Editing a minibinder against a bacterial TIGR02646 family protein

The target is a bacterial TIGR02646 family protein, or possibly one domain of it.

Target sequence: MRGIQKGRPPRNVSPDGQNRRSWEQAEAEFSGSLQSAIDRAPHARATFNALDKHKLREVLYQEQGGLCVYCESRVKEGHPPPRIDHWLPLTARPDLALHWPNLYLSCAATHHCDSRKGDTPLRADSADPDLPWPVQKAYEVCIGFTSLGEIYVRTDAPLDDAQRRALILTLGTVHDDTTKDNGILNLNHPALIAARRAALDGEKRRLERDFAGRATTPEARAERANHLKEQPRLPEFVSIRIRWLDKTLGKAK

Starting binder: SKELEKLREELMKFLEEHGPDMTEEQYEEMLDKFEEFAFRHPEHKPEVEEMIRRLERVFLQNHNR

Computed backbone of the complex, before any changes:
């Protein structure tokens, strides 16, 4: 999971039909109608469902380098389509249904990421309505990967004990052979572990091929890491690649 | 080979002494040793990968609880 730089919302949002509303107009109209709604969450859901989802996905895709906000798999149009994730769930914060910093793009997988998260808050101990955006940037420095593709909370993460336990619950664990689908996002799902490992092994093979006899130089690793970070369309599972390039034999003794 | 068996013995001793309280720094240092050995001895990559699996299982037990 990596930090996302939120940009501007789509310039033109049309519900099915013909309306050439700006995002700001749509948000203002929604805010006004929500104040008089009897059932706020259903009203917010109906308003969101009427938006042109293709335009939303297109902008979110660009913001996220083409990757799922949680697992970093390639987001692809298809059936089912990619999911538009409300960071603060629509059922808890219907007022944020059209708030651009609350919107992200997730893969359509059924057992992890947005489909598993559903209406579960990612920080169950947080009730702050002004939660900082993007929250995922704070998580980026707290997250590590094993060489086998497992995700974990780093020992040196700047977290207190409650925050650490909440992040572990968010990611999910692997240490217990008797648990299969755990954590809010289930990011240690076997398919994701295998995919991250394949991405890392591919990065190692690329380094061996491109820098024969030189694969361990700090300059070569830094050049590769910078190249990955600069791509407008990121490679899948980019974080495990960059983390390996940054931590490895390139560190001075 | 003698070098592989010495590496295996080092892993077992390390897990015995530090397994319950392995720090991330200790984990990274051991991982670097295994990856360097696998680079120098590609014929032993499967065995080294098995050692890495054992190391990382113990590490995760301590850090995702």
């Amino acid at each position: 999971m990596r930090g996302i730089q939120k940009g501007r919302p789509p310039r033109n949002v049309s519900p099915d039909g013909q309306n050439r509303r700006s995002w700001e107009q749509a948000e203002a109209e929604f805010s006004g109608s929500l104040q008089s709604a009897i059932d706020r969450a259903p009203h917010a859901r109906a308003t969101f469902n009427a938006l042109d989802k293709h335009k939303l996905r297109e902008v979110l895709y660009q913001e996220q380098g083409g990757l799922c906000v949680y697992c970093e798999s390639r987001v692809k149009e298809g059936h089912p389509p990619p999911r538009i994730d409300h960071w603060l769930p629509l059922t808890a914060r219907p007022d944020l249904a059209l708030h651009w910093p609350n919107l992200y793009l997730s893969c359509a997988a059924t057992h992890h990421c947005d489909s598993r998260k559903g209406d579960t808050p990612l920080r169950a101990d947080s009730a702050d309505p002004d939660l900082p955006w993007p929250v995922q940037k704070a998580y980026e420095v707290c997250i590590g990967f094993t060489s086998l593709g497992e995700i974990y909370v780093r020992t040196d993460a700047p977290l207190d004990d409650a925050q650490r336990r909440a992040l572990i619950l968010t990611l999910g664990t692997v240490h217990d052979d008797t648990t299969k689908d755990n954590g809010i996002l289930n990011l240690n799902h076997p398919a994701l572990i295998a995919a991250r490992r394949a991405a890392l092994d591919g990065e190692k093979r690329r380094l061996e091929r491109d820098f024969a006899g030189r694969a361990t130089t700090p300059e070569a690793r830094a050049e590769r890491a910078n190249h990955l970070k600069e791509q407008p369309r990121l490679p899948e599972f980019v974080s495990i690649r960059i983390r390996w390039l940054d931590k490895t034999l390139g560190k001075a003794k | 080979s003698k070098e592989l068996e010495k590496l295996r013995e080092e892993l077992m001793k390390f897990l015995e002494e530090h397994g319950p309280d392995m720090t991330e720094e200790q984990y990274e240092e051991m991982l670097d040793k295994f990856e360097e050995f696998a680079f120098r001895h590609p014929e032993h990559k499967p065995e080294v990968e098995e050692m890495i699996r054992r190391l990382e299982r113990v590490f995760l037990q301590n850090h995702n609880r």

Every structure and binding effect described here is computed, not measured.

Variant 1. E24L+Y27W+E35W changes the binder's second helix. E24 hydrogen bonds to target Y152 and forms a salt bridge with R154, though it lies near the like-charged D156. Y27 grazes target T146 and S147, and E35 pairs with target K204. Predicted binding is greatly impaired, and the binder cannot be placed reliably. Losing the salt bridges or adding bulk could be responsible, but the edits cannot be separated.

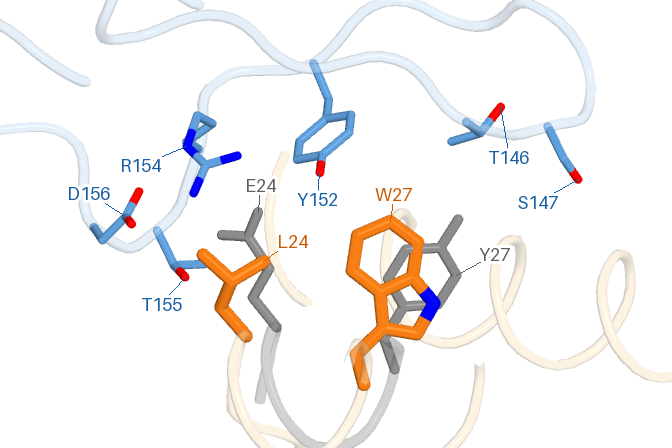
E24L and Y27W near target S147, Y152 and R154, with old side chains gray, new ones orange and target residues blue. Dashes in these pictures mark polar contacts in a single prediction; some don't hold up in repeat predictions, and the text doesn't count them.

Variant 2. E35I+E36V+R57Y replaces the binder's partner for target K204, along with E36 and, in the third helix, R57, neither of which steadily touches the target. The variant ranks worse, with an uncertain binding position. Isoleucine cannot pair with lysine, which may contribute, although the other edits could too.

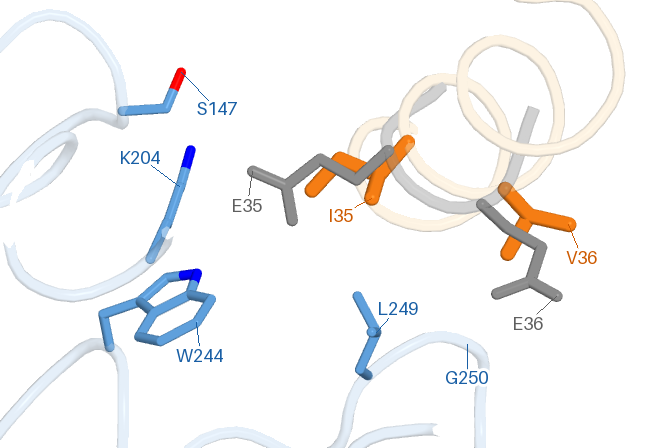
E35I and E36V with target S147, K204 and W244.

Variant 3. E24Y alone puts an aromatic ring in place of the glutamate that engages target Y152 and R154. The modelled interaction gets weaker. No dependable arrangement emerges, so I can only suggest that tyrosine is too bulky for this polar site.

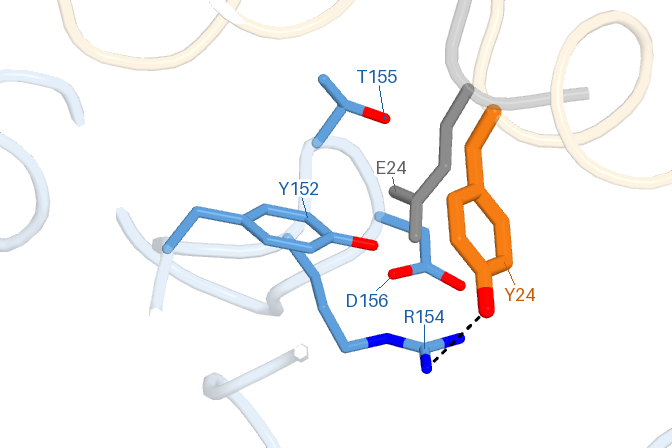
E24Y beside target Y152, R154, T155 and D156.

Variant 4. L31F enlarges a second-helix leucine that rests against S147 in a target loop. This is expected to reduce affinity, and the docking becomes uncertain. There may be too little room for a rigid ring.

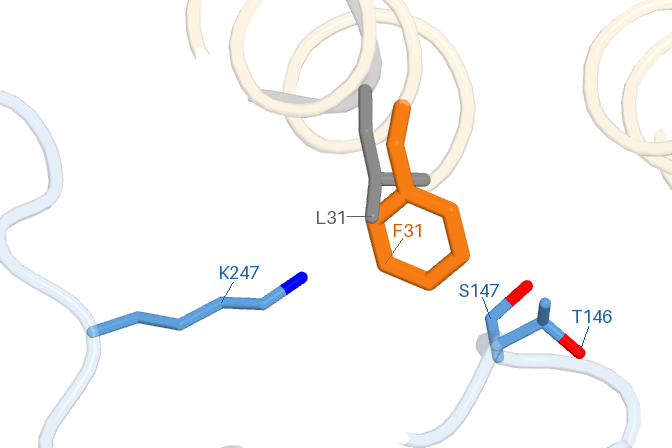
L31F with target T146, S147 and K247.

Variant 5. I52S shrinks a third-helix isoleucine that only brushes target S147. The edit is predicted to be damaging, leaving no trustworthy placement. So faint a contact hardly explains that; perhaps isoleucine supports the binder's own fold.

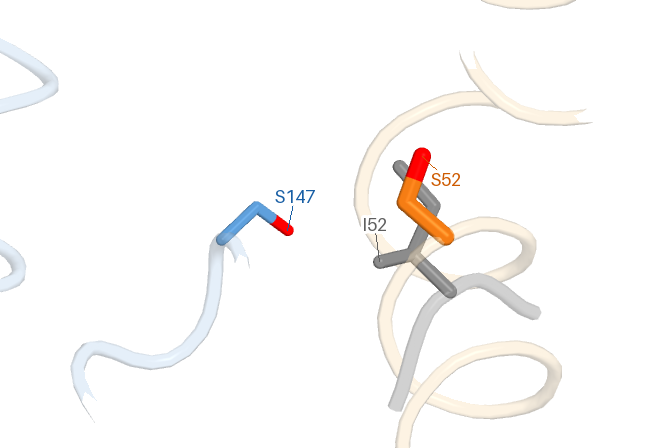
I52S next to target S147.

Variant 6. E36R reverses a charge on the second helix, where the glutamate has no lasting target contact. The change is predicted to be tolerated, without a gain. Arginine finds no steady partner either, which probably explains the indifference. The starting binder remains the best design so far.

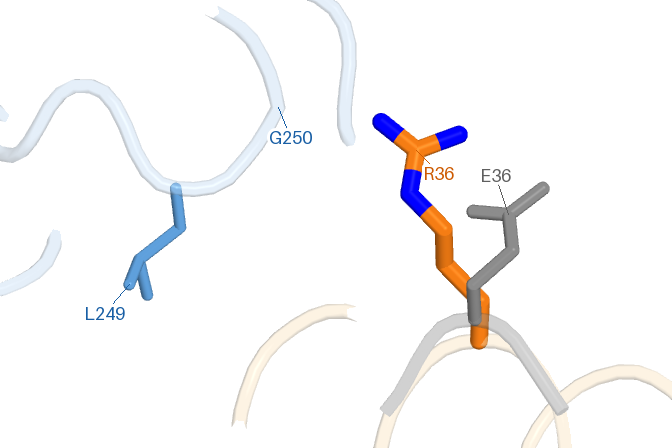
E36R with target L249 and G250.

Variant 7. R53K edits a third-helix arginine that leans on target L148 and sits close to the similarly charged R197. Predicted binding is about the same, and the edit is not kept. Lysine retains the L148 contact and is no longer close to R197, so that repulsion seems to cost little.

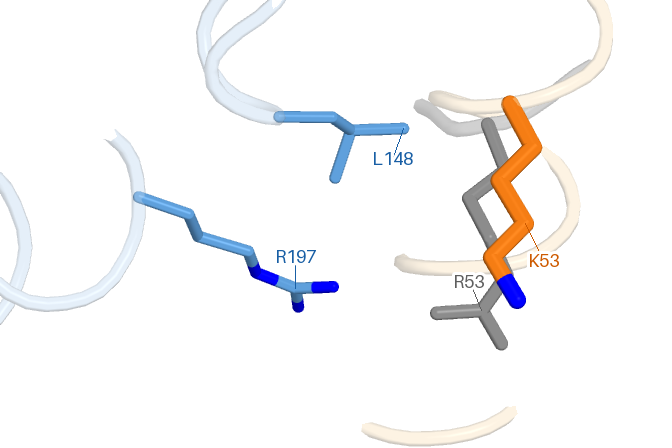
R53K near target L148 and R197.

Variant 8. N64D adds a negative charge in the binder's C-terminal tail, where asparagine skims target I151, Y152, V153, I168 and T173. It ranks about level with the start and is set aside. Aspartate settles against T173, but a short, charged side chain presumably gains little from this largely nonpolar patch.

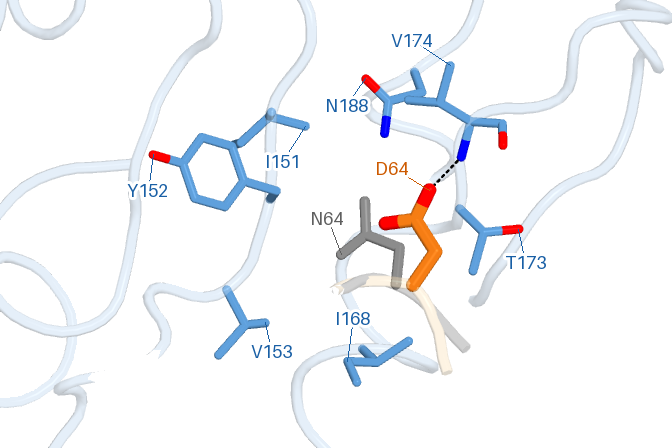
N64D among target Y152, V153, I168 and T173.

Variant 9. N64M replaces the same loosely engaged asparagine with methionine. This is predicted to improve binding, and it becomes the best design so far. M64 nestles against target Y152, V153, I168 and T173. Its long, flexible, hydrophobic side chain probably covers surface that neither asparagine nor aspartate can use well.

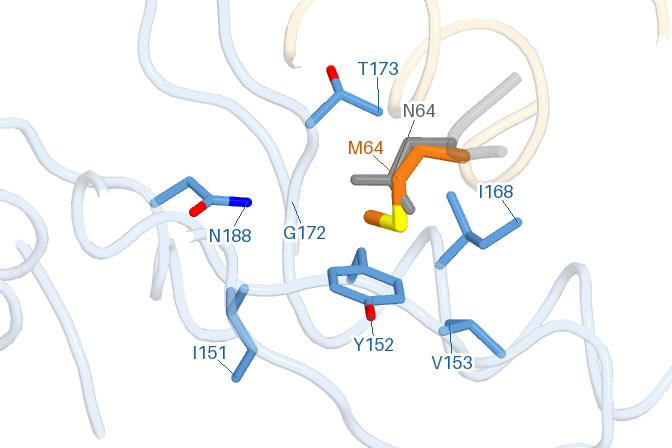
N64M among target Y152, V153, I168 and T173.

Variant 10. E28W+E56L+F59K is made on the N64M design. Binder E28 only grazes target K247, E56 hydrogen bonds to target T146 and S147, including the S147 backbone, and F59 lies against target Y152. The modelled interaction gets much weaker, with no reliable binding geometry. Leucine cannot make those hydrogen bonds and lysine gives up the aromatic contact, but the blame cannot be divided among the edits.

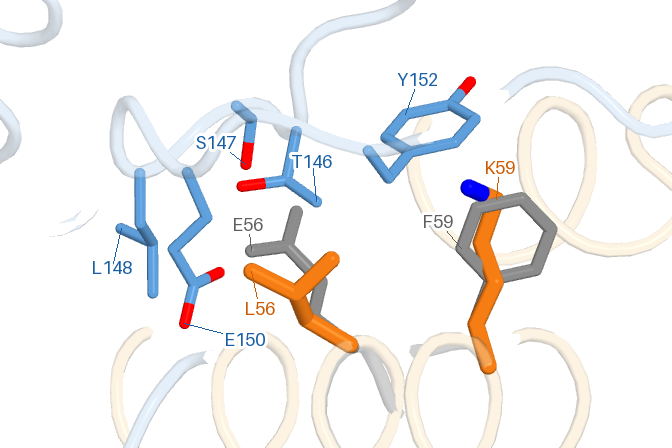
E56L and F59K, overlaid on the earlier design's pose, with target T146, S147 and Y152.

Variant 11. F39I swaps a second-helix phenylalanine that has no consistent target contact. Expected affinity is essentially unchanged, so F39 stays. Isoleucine makes no steady contact either, suggesting that the position contributes little here.

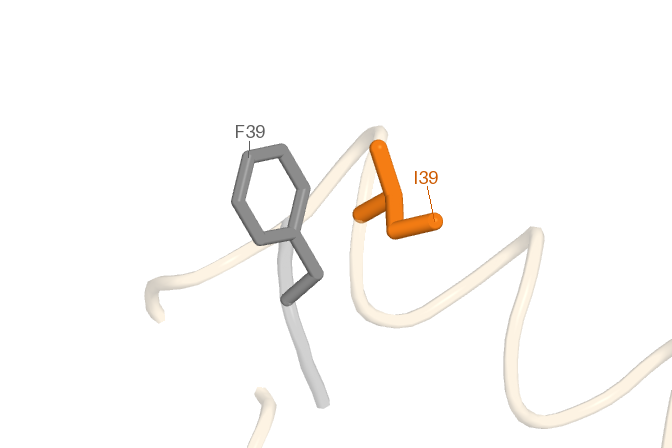
F39I, with no target residue close enough to be drawn.

Variant 12. E24D shortens the glutamate that hydrogen bonds to target Y152 and pairs with R154. The variant ranks about the same and is not adopted. Aspartate keeps the salt bridge and trades the Y152 bond for bonds to T155 and the D156 backbone, while binder E28 also pairs with R154. However, D24 puts negative charge close to target D156, which may offset the gains.

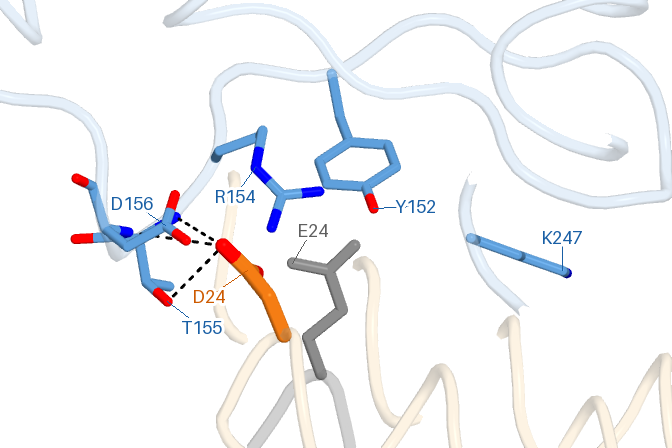
E24D beside target Y152, R154, T155 and D156.

Variant 13. E24Q replaces that same partner of target Y152 and R154 with a neutral amide of similar size. This is expected to enhance affinity greatly, and the best design so far now carries E24Q+N64M. Q24 hydrogen bonds to Y152 and T155, backbone included, and lies against R154 and D156. Binder E28 takes over the R154 salt bridge and F59 reaches T155, although the L31 contact with target S147, the E49 pairing with target R197 and the M64 contact with target I168 drop out. Since E28 also pairs with R154 in the aspartate variant, the likelier advantage is hydrogen bonding without a negative charge near D156.

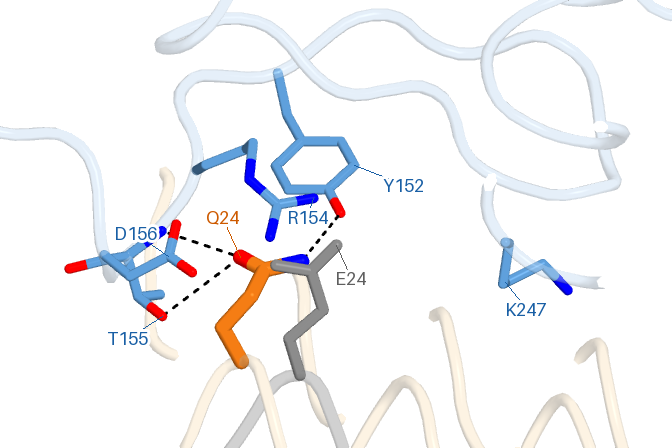
E24Q beside target Y152, R154, T155 and D156.

Variant 14. Y27F+E28R+R53K alters binder Y27, which lightly touches target F145, T146, S147 and Y152, together with E28, the partner of target R154, and R53, which rests on target L148. The combination is predicted to be very damaging, and the binder's position becomes doubtful. E28R is my main suspect, since it would turn attraction into repulsion and R53K alone is neutral on the starting binder. Still, Y27F cannot be excluded.

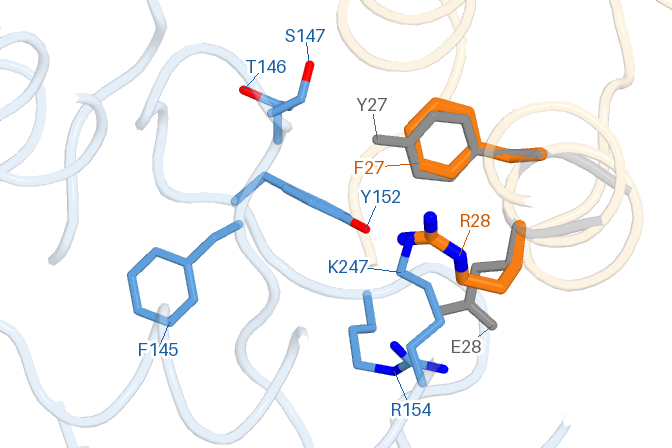
E28R and Y27F, overlaid on the earlier design's pose, with target S147, Y152 and R154.

Variant 15. R53W+L60I+H63N changes the third helix. R53 touches target L148 near R197, L60 sits against target T146, E150 and Y152, and H63 contacts target T155. The modelled interaction gets stronger, and all these edits join the best design so far. W53 only skims L148, I60 contacts T146, Y152 and V174, and N63 hydrogen bonds to R164 and the V153 backbone. Binder R57 now pairs with target E150, and M64 touches V153 and I168 while leaving T173. Q24 loses one of its bonds to T155. The new polar contacts and altered packing plausibly help, but no edit can take the credit alone.

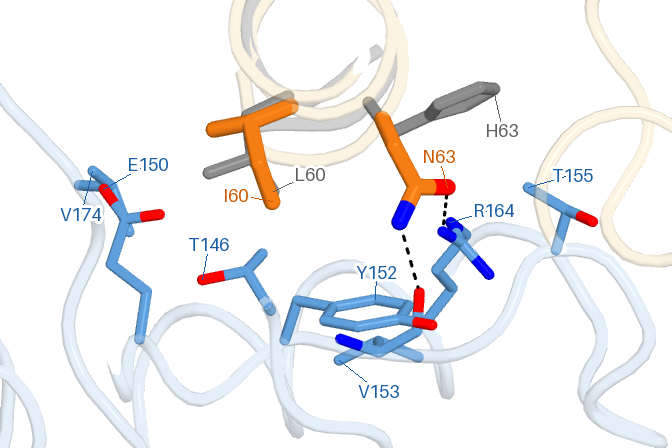
H63N and L60I with target T146, Y152, V153, R164 and V174.

Variant 16. Q24L substitutes a hydrophobic side chain for the glutamine that hydrogen bonds to target Y152 and the T155 backbone. It is predicted to impair binding, so Q24 stays. Leucine still lies against Y152, R154 and D156, but the hydrogen bonds are gone, and binder F59 loses touch with T155. Removing the charge here therefore seems insufficient unless polar bonding is preserved.

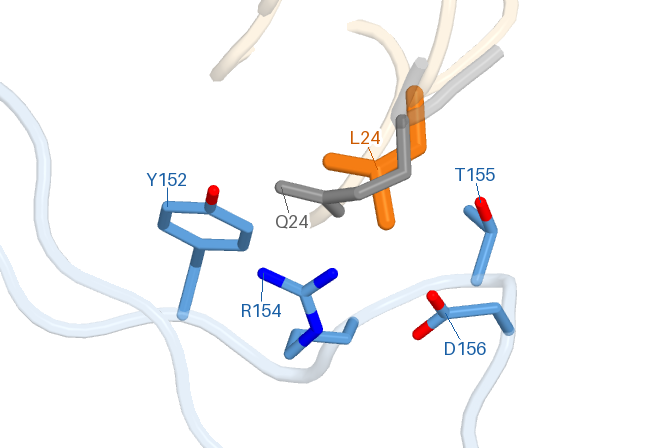
Q24L beside target Y152, R154, T155 and D156.

Variant 17. F39I is tried again, now that binder F39 rests against G213 and T216 in a target loop. Predicted binding hardly changes, and the edit is not carried forward. Isoleucine loses those contacts, and binder M64 shifts from target Y152, V153 and I168 to T173. The F39 contact looks dispensable, and M64 apparently has more than one acceptable position.

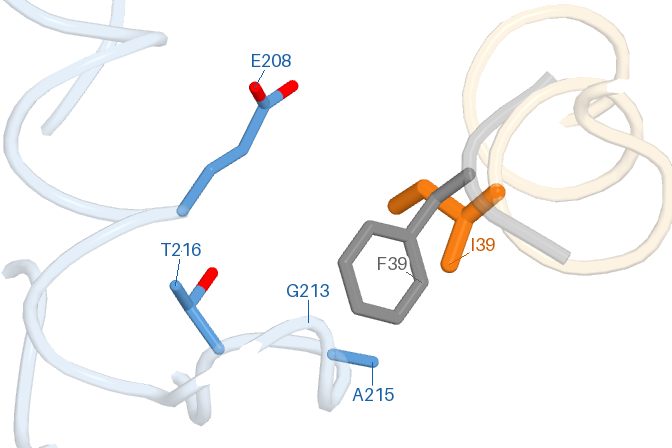
F39I with target E208, G213, A215 and T216.

Variant 18. F39L+F59Y+R65Y edits binder F39, which touches target G213 and T216, F59, which lies on target Y152 and T155, and the terminal R65, which brushes target I168. The variant ranks worse. Y59 keeps its neighbors and adds a hydrogen bond to T155, while L39 and Y65 make only faint contact. M64 leaves Y152, V153 and I168, but it does so in variant 17 without a penalty, so the contacts do not clearly explain the decline.

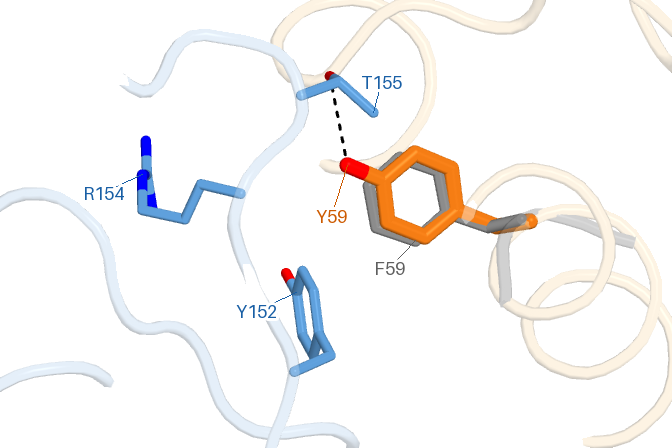
F59Y with target Y152, R154 and T155.

The best design overall is variant 15, carrying E24Q+R53W+L60I+H63N+N64M. It ranks far better than the start, and its interface is predicted with confidence.

Final binder: SKELEKLREELMKFLEEHGPDMTQEQYEEMLDKFEEFAFRHPEHKPEVEEMIWRLERVFIQNNMR

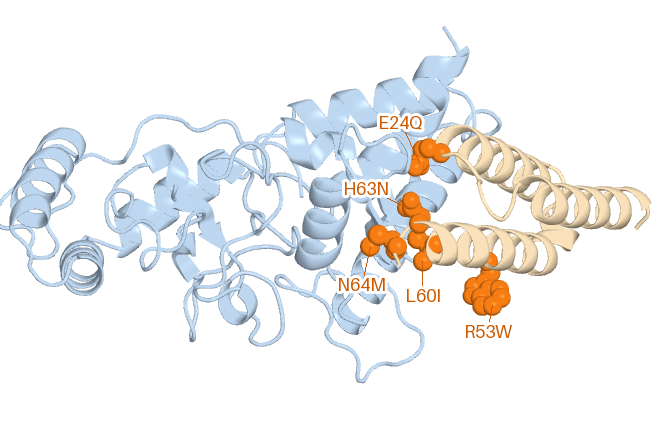
The final complex, with the target pale blue, the binder pale orange and the side chains that differ from the start as orange spheres.

The predictions favor a binder that combines hydrogen bonds and hydrophobic contact around the target's T146 to D156 stretch. The clearest preferences are a neutral, hydrogen-bonding glutamine at binder position 24, facing target Y152 and T155, and a flexible hydrophobic residue such as methionine at 64, against target Y152, V153 and I168.

Other support comes from the modelled contacts and combined edits, so it is less certain. On the binder, it points to acidic residues at 28 for target R154, at 32 for K247 and at 35 for K204 and K247. It also suggests glutamate at 56 for the S147 loop, arginine at 57 for target E150, nonpolar side chains at 59 and 60 over Y152, and asparagine at 63 for R164 and the V153 backbone.

The predictions argue against leucine or tyrosine at binder position 24, phenylalanine at 31 and serine at 52, and against combinations that remove the acids at 28, 35 or 56. Positions 36 and 39 appear more forgiving.